Nanobody design against a four helix bundle protein from Niastella vici

Target four helix bundle protein: MSINTFLDLEVYQLAHKFAMKIFEITHRFPPEEKYSLTDQIRRSSRSIAVNTAEGWGKRLYVGNFKRHLVDGMGSLEESKSWLLFAKDCNYIAIDIYNQLFAEAEVLGSKLRRLYDNWKDFNT

Starting nanobody, numbered sequentially along its chain: QVQLQESGGGLVQPGGSLRLSCAASGSTISSRSMGWYRQAPGKQREPVAISTDDGDTWYAEPVKGRFTISRDNAQNKVYLQMNSLKPEDTAVYYCWLTSPSLGSGSWGQGTQVTVSS

Modelled complex:
């Protein structure tokens, strides 16, 4: 498949899907978390996809693309930390936590692969 | 109403291999996350391998390179190939299937795997 837009990136597609799963599960979080854990995990999980898209827009400069991919990796780790809190607070079942954690780790591996394999066509 | 039935457990020597099978009935496994958990005596149930709804795989660190999860959507089955087994792998192994609504999933009854000389 040719890559013409950020929508064609597997990393973007998985990151977007991950964020949508986070949106779905956080709907059932307690109202007192609305401006705390719920807000923070929604922001960080969406940031993974958004950084991938922003980096794609700047990809003429390999360093700019890779810097945004690193920011996405950071947001992914932040999201994993918020998931751990959600599990420990009993907002999500242990099996759902394990599923989302596994998906986050897969996404992290693909982010790292994209980072490692991206190169400037002129160098 | 989903029922999961594991098979393929048993006693094996260190370094040996086993293949676990899980047959699902009452629901299709297509587009659902599925996997294997294990529970050793005196320990909490822990995930071993997960096949995501996109077909990617995740493995817990202690089993990477030794265990392989696979699925057959047409036969509604998931498998765990366990190679280079160690005494530490001794546990009851459970098949798991995610809920469509991201609620608690479904569990099998478990199959005993014992790795001992």
């Amino acid at each position: 498949m040719s890559i013409n837009t950020f929508l064609d990136l597997e990393v973007y597609q998985l990151a977007h899907k991950f964020a949508m799963k986070i949106f779905e599960i956080t709907h059932r979080f307690p109202p007192e978390e609305k401006y705390s854990l719920t807000d923070q995990i929604r922001r960080s999980s969406r940031s993974i996809a958004v950084n991938t898209a922003e980096g794609w827009g700047k990809r003429l400069y390999v360093g700019n693309f890779k810097r945004h991919l690193v920011d996405g990796m950071g947001s992914l780790e932040e999201s994993k930390s918020w998931l751990l809190f959600a599990k420990d607070c009993n907002y999500i079942a242990i099996d759902i936590y394990n599923q989302l954690f596994a998906e986050a780790e897969v996404l992290g591996s693909k982010l790292r692969r994209l980072y490692d394999n991206w190169k400037d066509f002129n160098t | 109403q989903v029922q999961l039935q594991e098979s393929g457990g048993g006693l094996v020597q260190p370094g040996g291999s086993l293949r676990l099978s899980c047959a699902a009935s009452g629901s299709t496994i297509s587009s659902r996350s599925m996997g294997w958990y294990r529970q050793a005596p005196g320990k909490q149930r822990e995930p071993v391998a997960i096949s995501t709804d996109d077909g990617d795989t995740w493995y817990a660190e202690p089993v990477k390179g030794r265990f392989t999860i696979s699925r057959d959507n047409a036969q509604n089955k998931v498998y765990l190939q366990m190679n280079s087994l160690k005494p530490e792998d001794t546990a009851v192994y459970y098949c798991w299937l995610t809920s469509p609504s991201l609620g608690s999933g479904s569990w099998g009854q478990g199959t005993q795997v014992t790795v001992s000389s």

All structures and effects on binding described here were computed, and it would take experiments to confirm them.

Round 1. The replacement p.Thr57Ala, in the binder's CDR2, increased predicted affinity. Threonine and alanine both only grazed target Val106, and elsewhere binder Trp107 stopped packing against target Asp95. These contacts did not explain the gain. The Ala57 design became the template, the best design so far and the basis for further replacements.

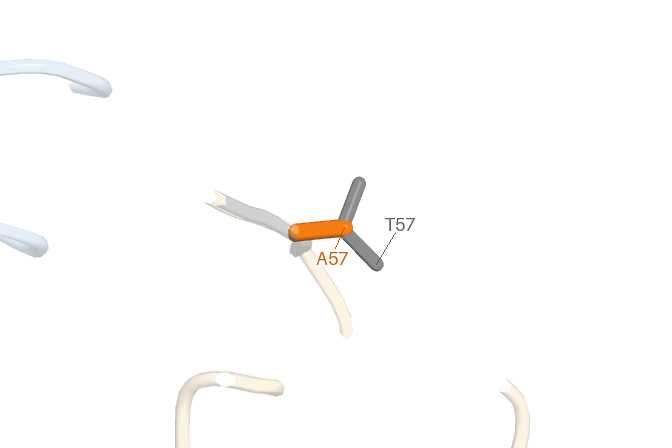
The p.Thr57Ala site, with the old side chain in gray and the new in orange; target residues, otherwise blue, were too distant to be drawn. The close-ups each come from a single predicted structure, whose polar contacts are dashed; some don't hold up in repeat predictions, and the text doesn't count them.

Round 2. In CDR3, p.Gly105Leu was predicted to diminish binding greatly. The glycine backbone had hydrogen-bonded to target Asp95, whereas leucine lay against Asp95 and Ile96. Binder Ser33, Tyr37 and Thr98 gained contacts, but three more hydrogen bonds disappeared: from binder Trp96, Thr98 and Ser101 to target Asp95, Gln99 and Arg28, respectively. Fitting in a side chain probably disturbed the loop's polar contacts more than the added packing could repay.

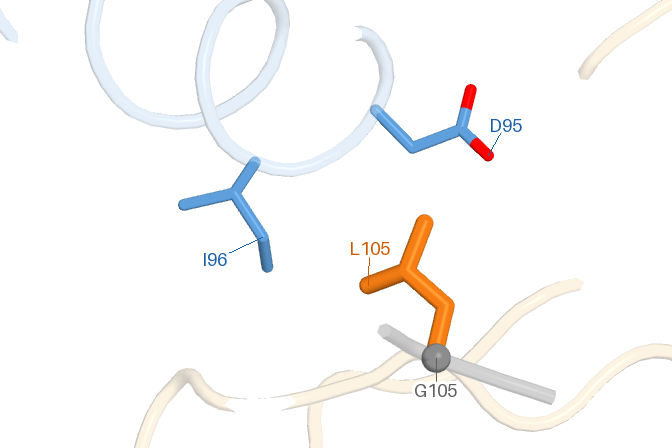
The p.Gly105Leu replacement beside target Asp95 and Ile96.

Round 3. With p.Asp53Tyr in CDR2, the design was far less likely to bind, by the model. Aspartate had formed salt bridges with target Lys17 and Lys21, despite lying near the like charge of target Glu103. The variant could not be placed reliably on the target, so its contacts were unknown. Losing the negative charge that paired with both lysines was a plausible cause.

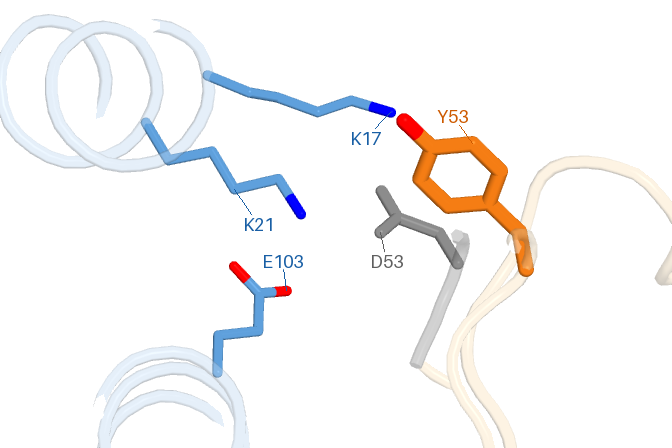
The p.Asp53Tyr variant laid onto the template's pose, with target Lys17, Lys21 and Glu103.

Round 4. Predicted affinity decreased sharply with p.Ala57Gly. Glycine kept the same marginal contact with target Val106, while over in CDR3 the backbone of binder Ser101 lost its hydrogen bond to target Arg28. The local contacts offered no explanation, though glycine may have loosened the backbone between binder Asp56 and Trp58, which both engaged the target. Ala57 stayed in the template.

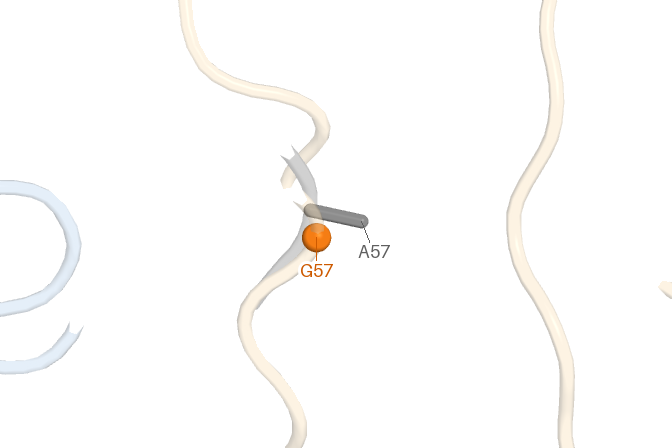
The p.Ala57Gly site, with no target residue near enough to be drawn.

Round 5. The replacement p.Asp53Asn was expected to reduce affinity severely. No dependable bound arrangement emerged, where the template had bridged target Lys17 and Lys21. Asparagine is close to aspartate in size and can still form hydrogen bonds, but it is neutral. This pointed to charge as the important property more clearly than the bulky tyrosine had.

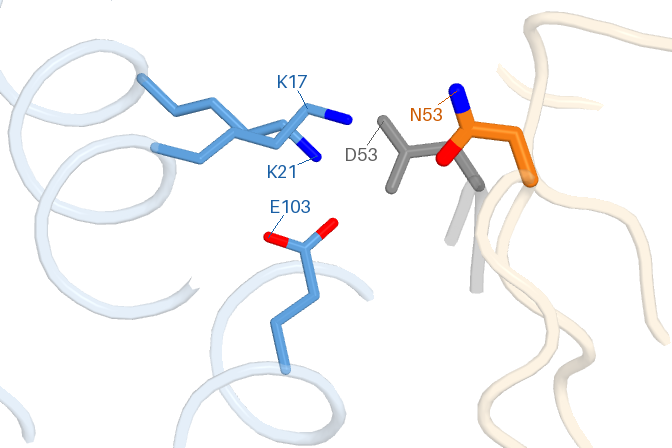
The p.Asp53Asn variant superimposed on the template's pose, near target Lys17, Lys21 and Glu103.

Round 6. A large decrease in predicted affinity followed p.Gly105Asn. In place of glycine's backbone bond, asparagine both hydrogen-bonded to target Asp95 and packed against it. However, binder Ser101 lost its backbone bond to target Arg28, as it had with Leu105. A polar side chain suited to the neighboring aspartate thus seemed to disturb the loop as well.

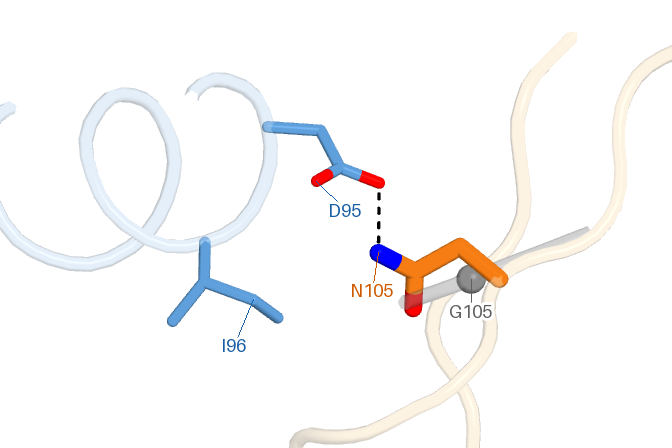
The p.Gly105Asn replacement with target Asp95 and Ile96.

Round 7. In CDR3, p.Thr98His made binding much less likely, by the model. Threonine had hydrogen-bonded to target Gln99, against which binder Ser33 and Trp96 also packed. The histidine variant yielded no trustworthy complex. Its ring may have been too large for a closely surrounded site that a short hydroxyl side chain could reach.

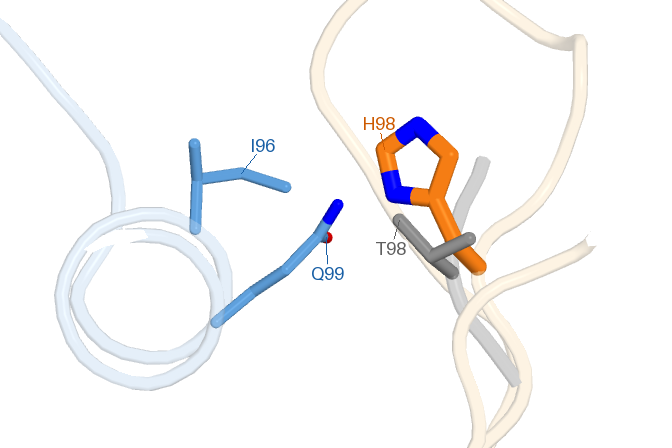
The p.Thr98His variant laid onto the template's pose, beside target Ile96 and Gln99.

Round 8. The replacement p.Gly105Pro was predicted to diminish binding drastically. Glycine had bonded to target Asp95 through its backbone, and with proline the model could not settle on a placement for the binder. Proline has no amide hydrogen to donate and restricts backbone angles, either of which could have mattered. Since three quite different side chains had all fared poorly, the loop appeared to need glycine's small size or conformational freedom here.

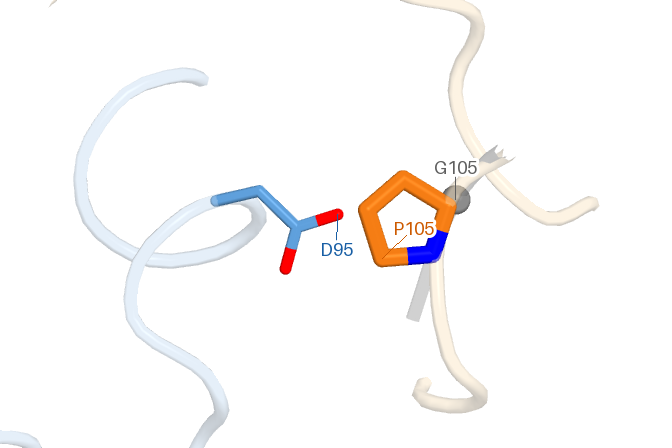
The p.Gly105Pro variant set on the template's pose, with target Asp95.

Round 9. Predicted affinity fell steeply with p.Trp58Lys in CDR2. Tryptophan had rested against target Ala102 and Glu105, while the lysine variant had no reliable modelled position. Lysine could in principle pair with the glutamate, but a thin, flexible chain was probably a poor substitute for a broad ring covering the helix surface around a small alanine.

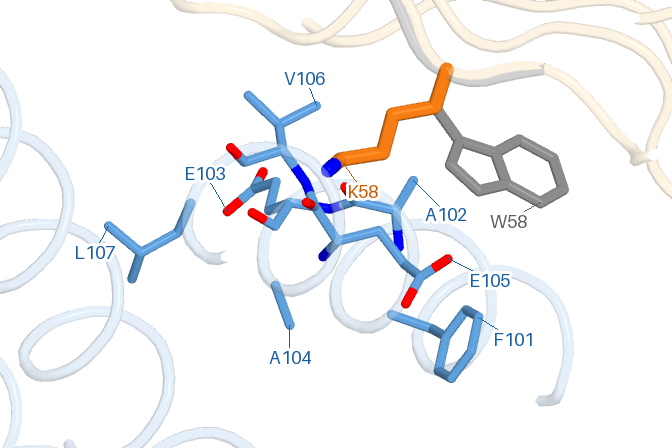
The p.Trp58Lys variant laid onto the template's pose, alongside target residues Phe101 through Leu107.

Round 10. The replacement p.Asp53Glu left predicted affinity essentially unchanged. Glutamate preserved both salt bridges to target Lys17 and Lys21 and remained near target Glu103, although binder Thr52 no longer packed against that residue. The site apparently tolerated an extra methylene as long as the carboxylate remained. With no clear gain, the template kept Asp53.

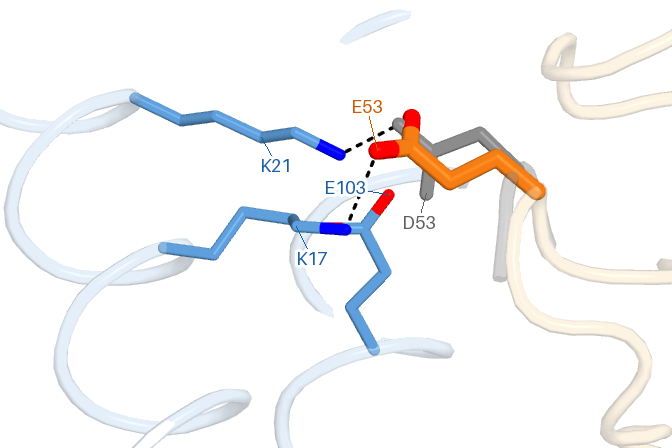
The p.Asp53Glu replacement among target Lys17, Lys21 and Glu103.

Round 11. In CDR3, p.Leu102Gly was expected to reduce affinity greatly. Leucine had nestled against target Lys21, Glu24 and Ile25 while its backbone hydrogen-bonded to Arg28. Glycine merely brushed target Arg28 and Ile96. The loss suggested that Ile25 and the carbon portions of its charged neighbors formed a nonpolar patch that the binder needed to cover.

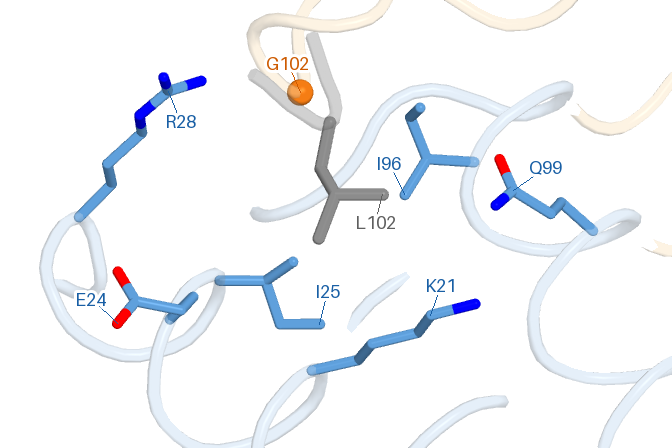
The p.Leu102Gly replacement with target Lys21, Glu24, Ile25, Arg28, Ile96 and Gln99.

Round 12. By the model, p.Asp56Phe in CDR2 left the design far less likely to bind. Aspartate had packed against target Val106 and formed a salt bridge with Lys110, while lying near the negative Glu10. Phenylalanine contacted Val106 and Lys110 without any charge pairing, and the binder shifted on the target. Removing the possible repulsion and adding a ring apparently did not make up for the salt bridge.

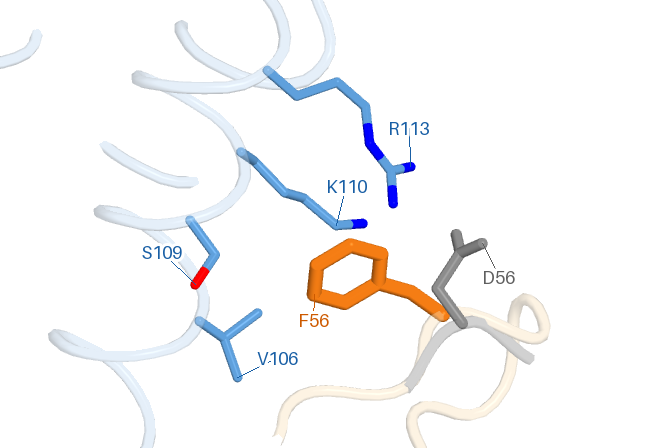
The p.Asp56Phe replacement, with the old binder laid onto the new pose, near target Val106, Ser109, Lys110 and Arg113.

Round 13. The replacement p.Asp53Gly brought a large decrease in predicted affinity. It removed the side chain that had paired with target Lys17 and Lys21, and no convincing complex was obtained. Large, similarly sized and tiny neutral residues had now all done badly here, while glutamate had held level, strengthening the case for a negative charge.

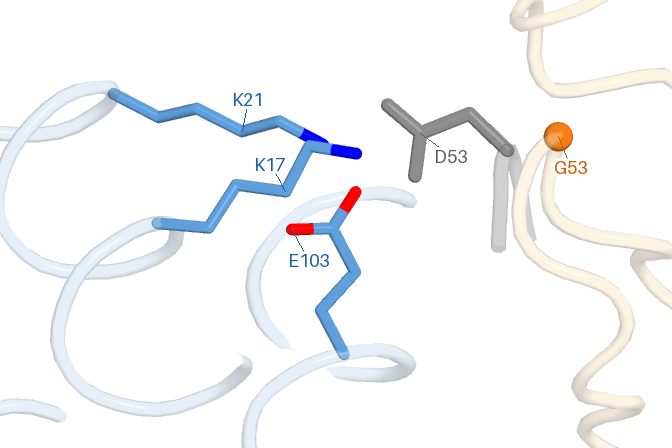
The p.Asp53Gly variant overlaid on the template's pose, with target Lys17, Lys21 and Glu103.

Round 14. Binding was predicted to diminish sharply with p.Leu102Gln. Leucine had covered target Lys21, Glu24 and Ile25, but the glutamine variant's placement was too uncertain to assign contacts. Glutamine offers comparable bulk with a polar end. Taken with the glycine result, this implied that the patch called for hydrophobic character as well as volume.

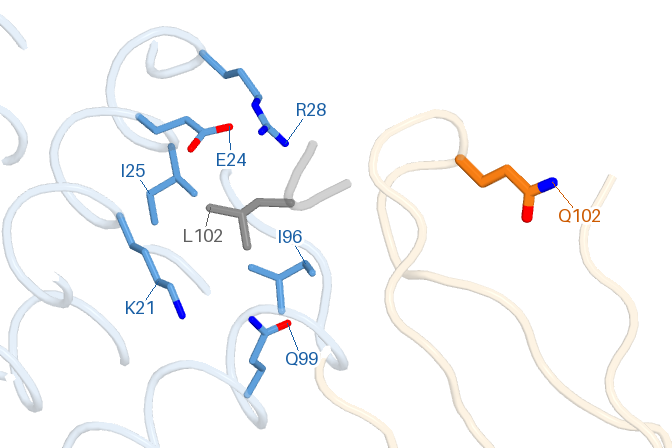
The p.Leu102Gln variant laid onto the template's pose, with target Lys21, Glu24, Ile25, Arg28, Ile96 and Gln99.

Round 15. In CDR3, p.Ser101Gly decreased predicted affinity, though less severely than the replacements at neighboring Leu102. The backbone hydrogen bond to target Arg28 survived, so the contacts did not account for the decline. Extra flexibility may have made the loop costlier to hold in its bound shape. Ser101 was retained.

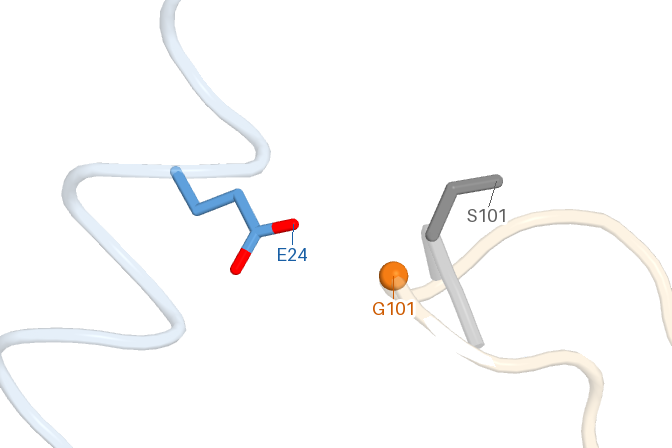
The p.Ser101Gly replacement near target Glu24.

Round 16. The replacement p.Gly103Thr, also in CDR3, was expected to enhance affinity. Glycine had only skimmed target Arg28, Asp95 and Ile96, whereas threonine packed against Arg28. Elsewhere, binder Ser33 gained hydrogen bonds to target Gln99 and Glu103, and binder Thr98 added packing against Gln99. Replacing a flexible glycine may have steadied the loop and helped nearby residues settle onto the target. This design, carrying Ala57 and Thr103, became the template.

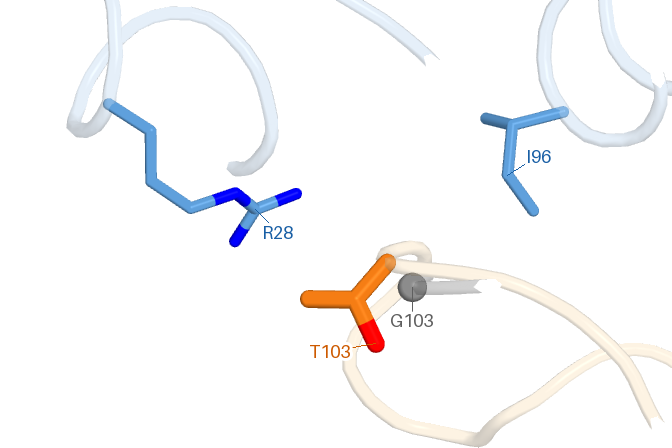
The p.Gly103Thr replacement beside target Arg28 and Ile96.

Round 17. Predicted affinity held about level with p.Thr103Arg. Like threonine, arginine lay against target Arg28, although it brought two positive charges close together. The position seemed tolerant of both size and charge, perhaps because a long side chain could turn its charged end toward solvent. The template kept Thr103.

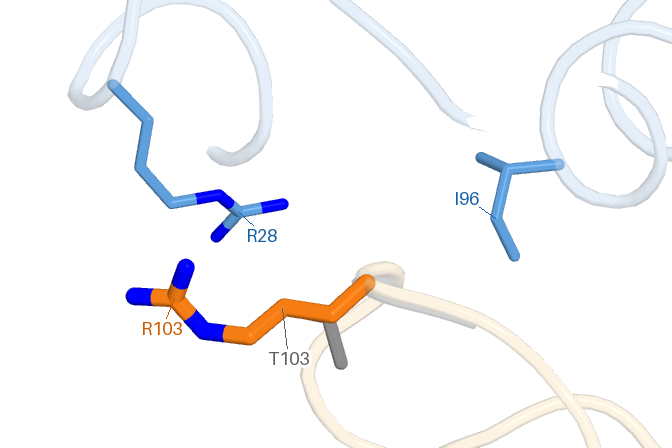
The p.Thr103Arg replacement with target Arg28 and Ile96.

Round 18. With p.Thr103Ser, the design was about as likely to bind as the template, by the model. Serine gave up threonine's packing and made only glancing contact with target Arg28, Ala93 and Ile96. Packing against Arg28 was therefore unlikely to be the main source of the gain in round 16. A more restrained backbone than glycine's better fitted the similar results for threonine, arginine and serine. Thr103 remained.

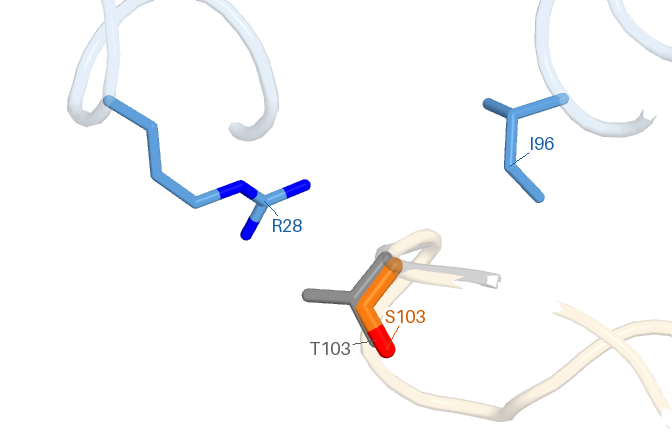
The p.Thr103Ser replacement near target Arg28 and Ile96.

The best design overall was the template from round 16, p.Thr57Ala + p.Gly103Thr, which had higher predicted affinity than the starting nanobody and a confidently modelled interface.

Final sequence: QVQLQESGGGLVQPGGSLRLSCAASGSTISSRSMGWYRQAPGKQREPVAISTDDGDAWYAEPVKGRFTISRDNAQNKVYLQMNSLKPEDTAVYYCWLTSPSLTSGSWGQGTQVTVSS

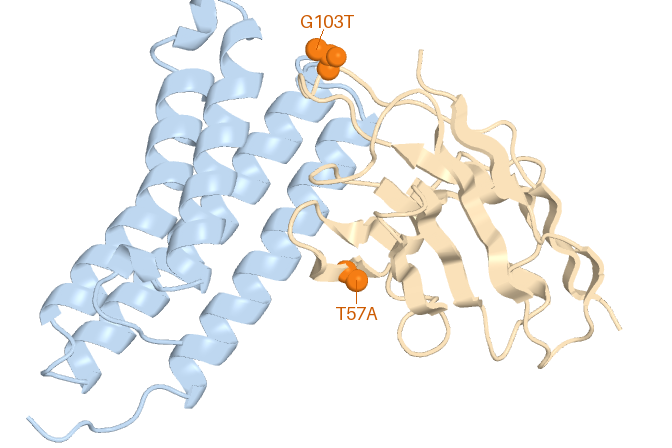
The whole final complex, with the target in pale blue, the binder in pale orange and the side chains of p.Thr57Ala + p.Gly103Thr as orange spheres.

On this largely helical surface, the predictions favored a binder whose CDR2 met the target's lysines with acidic side chains. Binder position 53 needed aspartate or glutamate opposite target Lys17 and Lys21, and Asp56 was much preferred to phenylalanine opposite target Lys110, even though both positions lay near target glutamates. The predictions also favored nonpolar cover at two sites: binder Trp58 over target Ala102 and Glu105, and binder Leu102 over target Lys21, Glu24 and Ile25.

Elsewhere in CDR3, the model preferred the compact Thr98 for hydrogen bonding to target Gln99, and Gly105 for its backbone approach to target Asp95. Glycine's value depended on its position, since it was the best residue tried at binder position 105 but the poorest at 57, 101 and 103. Alanine did best at 57, for reasons the contacts left open, serine was preferred at 101, and threonine, serine and arginine served about equally at 103. Binder Ser33, Tyr37, Pro47, Ile50, Thr52, Asp54, Trp96 and Trp107 also contacted the target in the final model, but were never varied, so their preferences remained untested.

The changes to avoid, according to the predictions, were neutralizing binder position 53 or 56, trading Trp58 or Leu102 for a polar or charged residue, enlarging Thr98 to histidine, adding a side chain at 105, and placing glycine at 57 or anywhere from 101 to 103.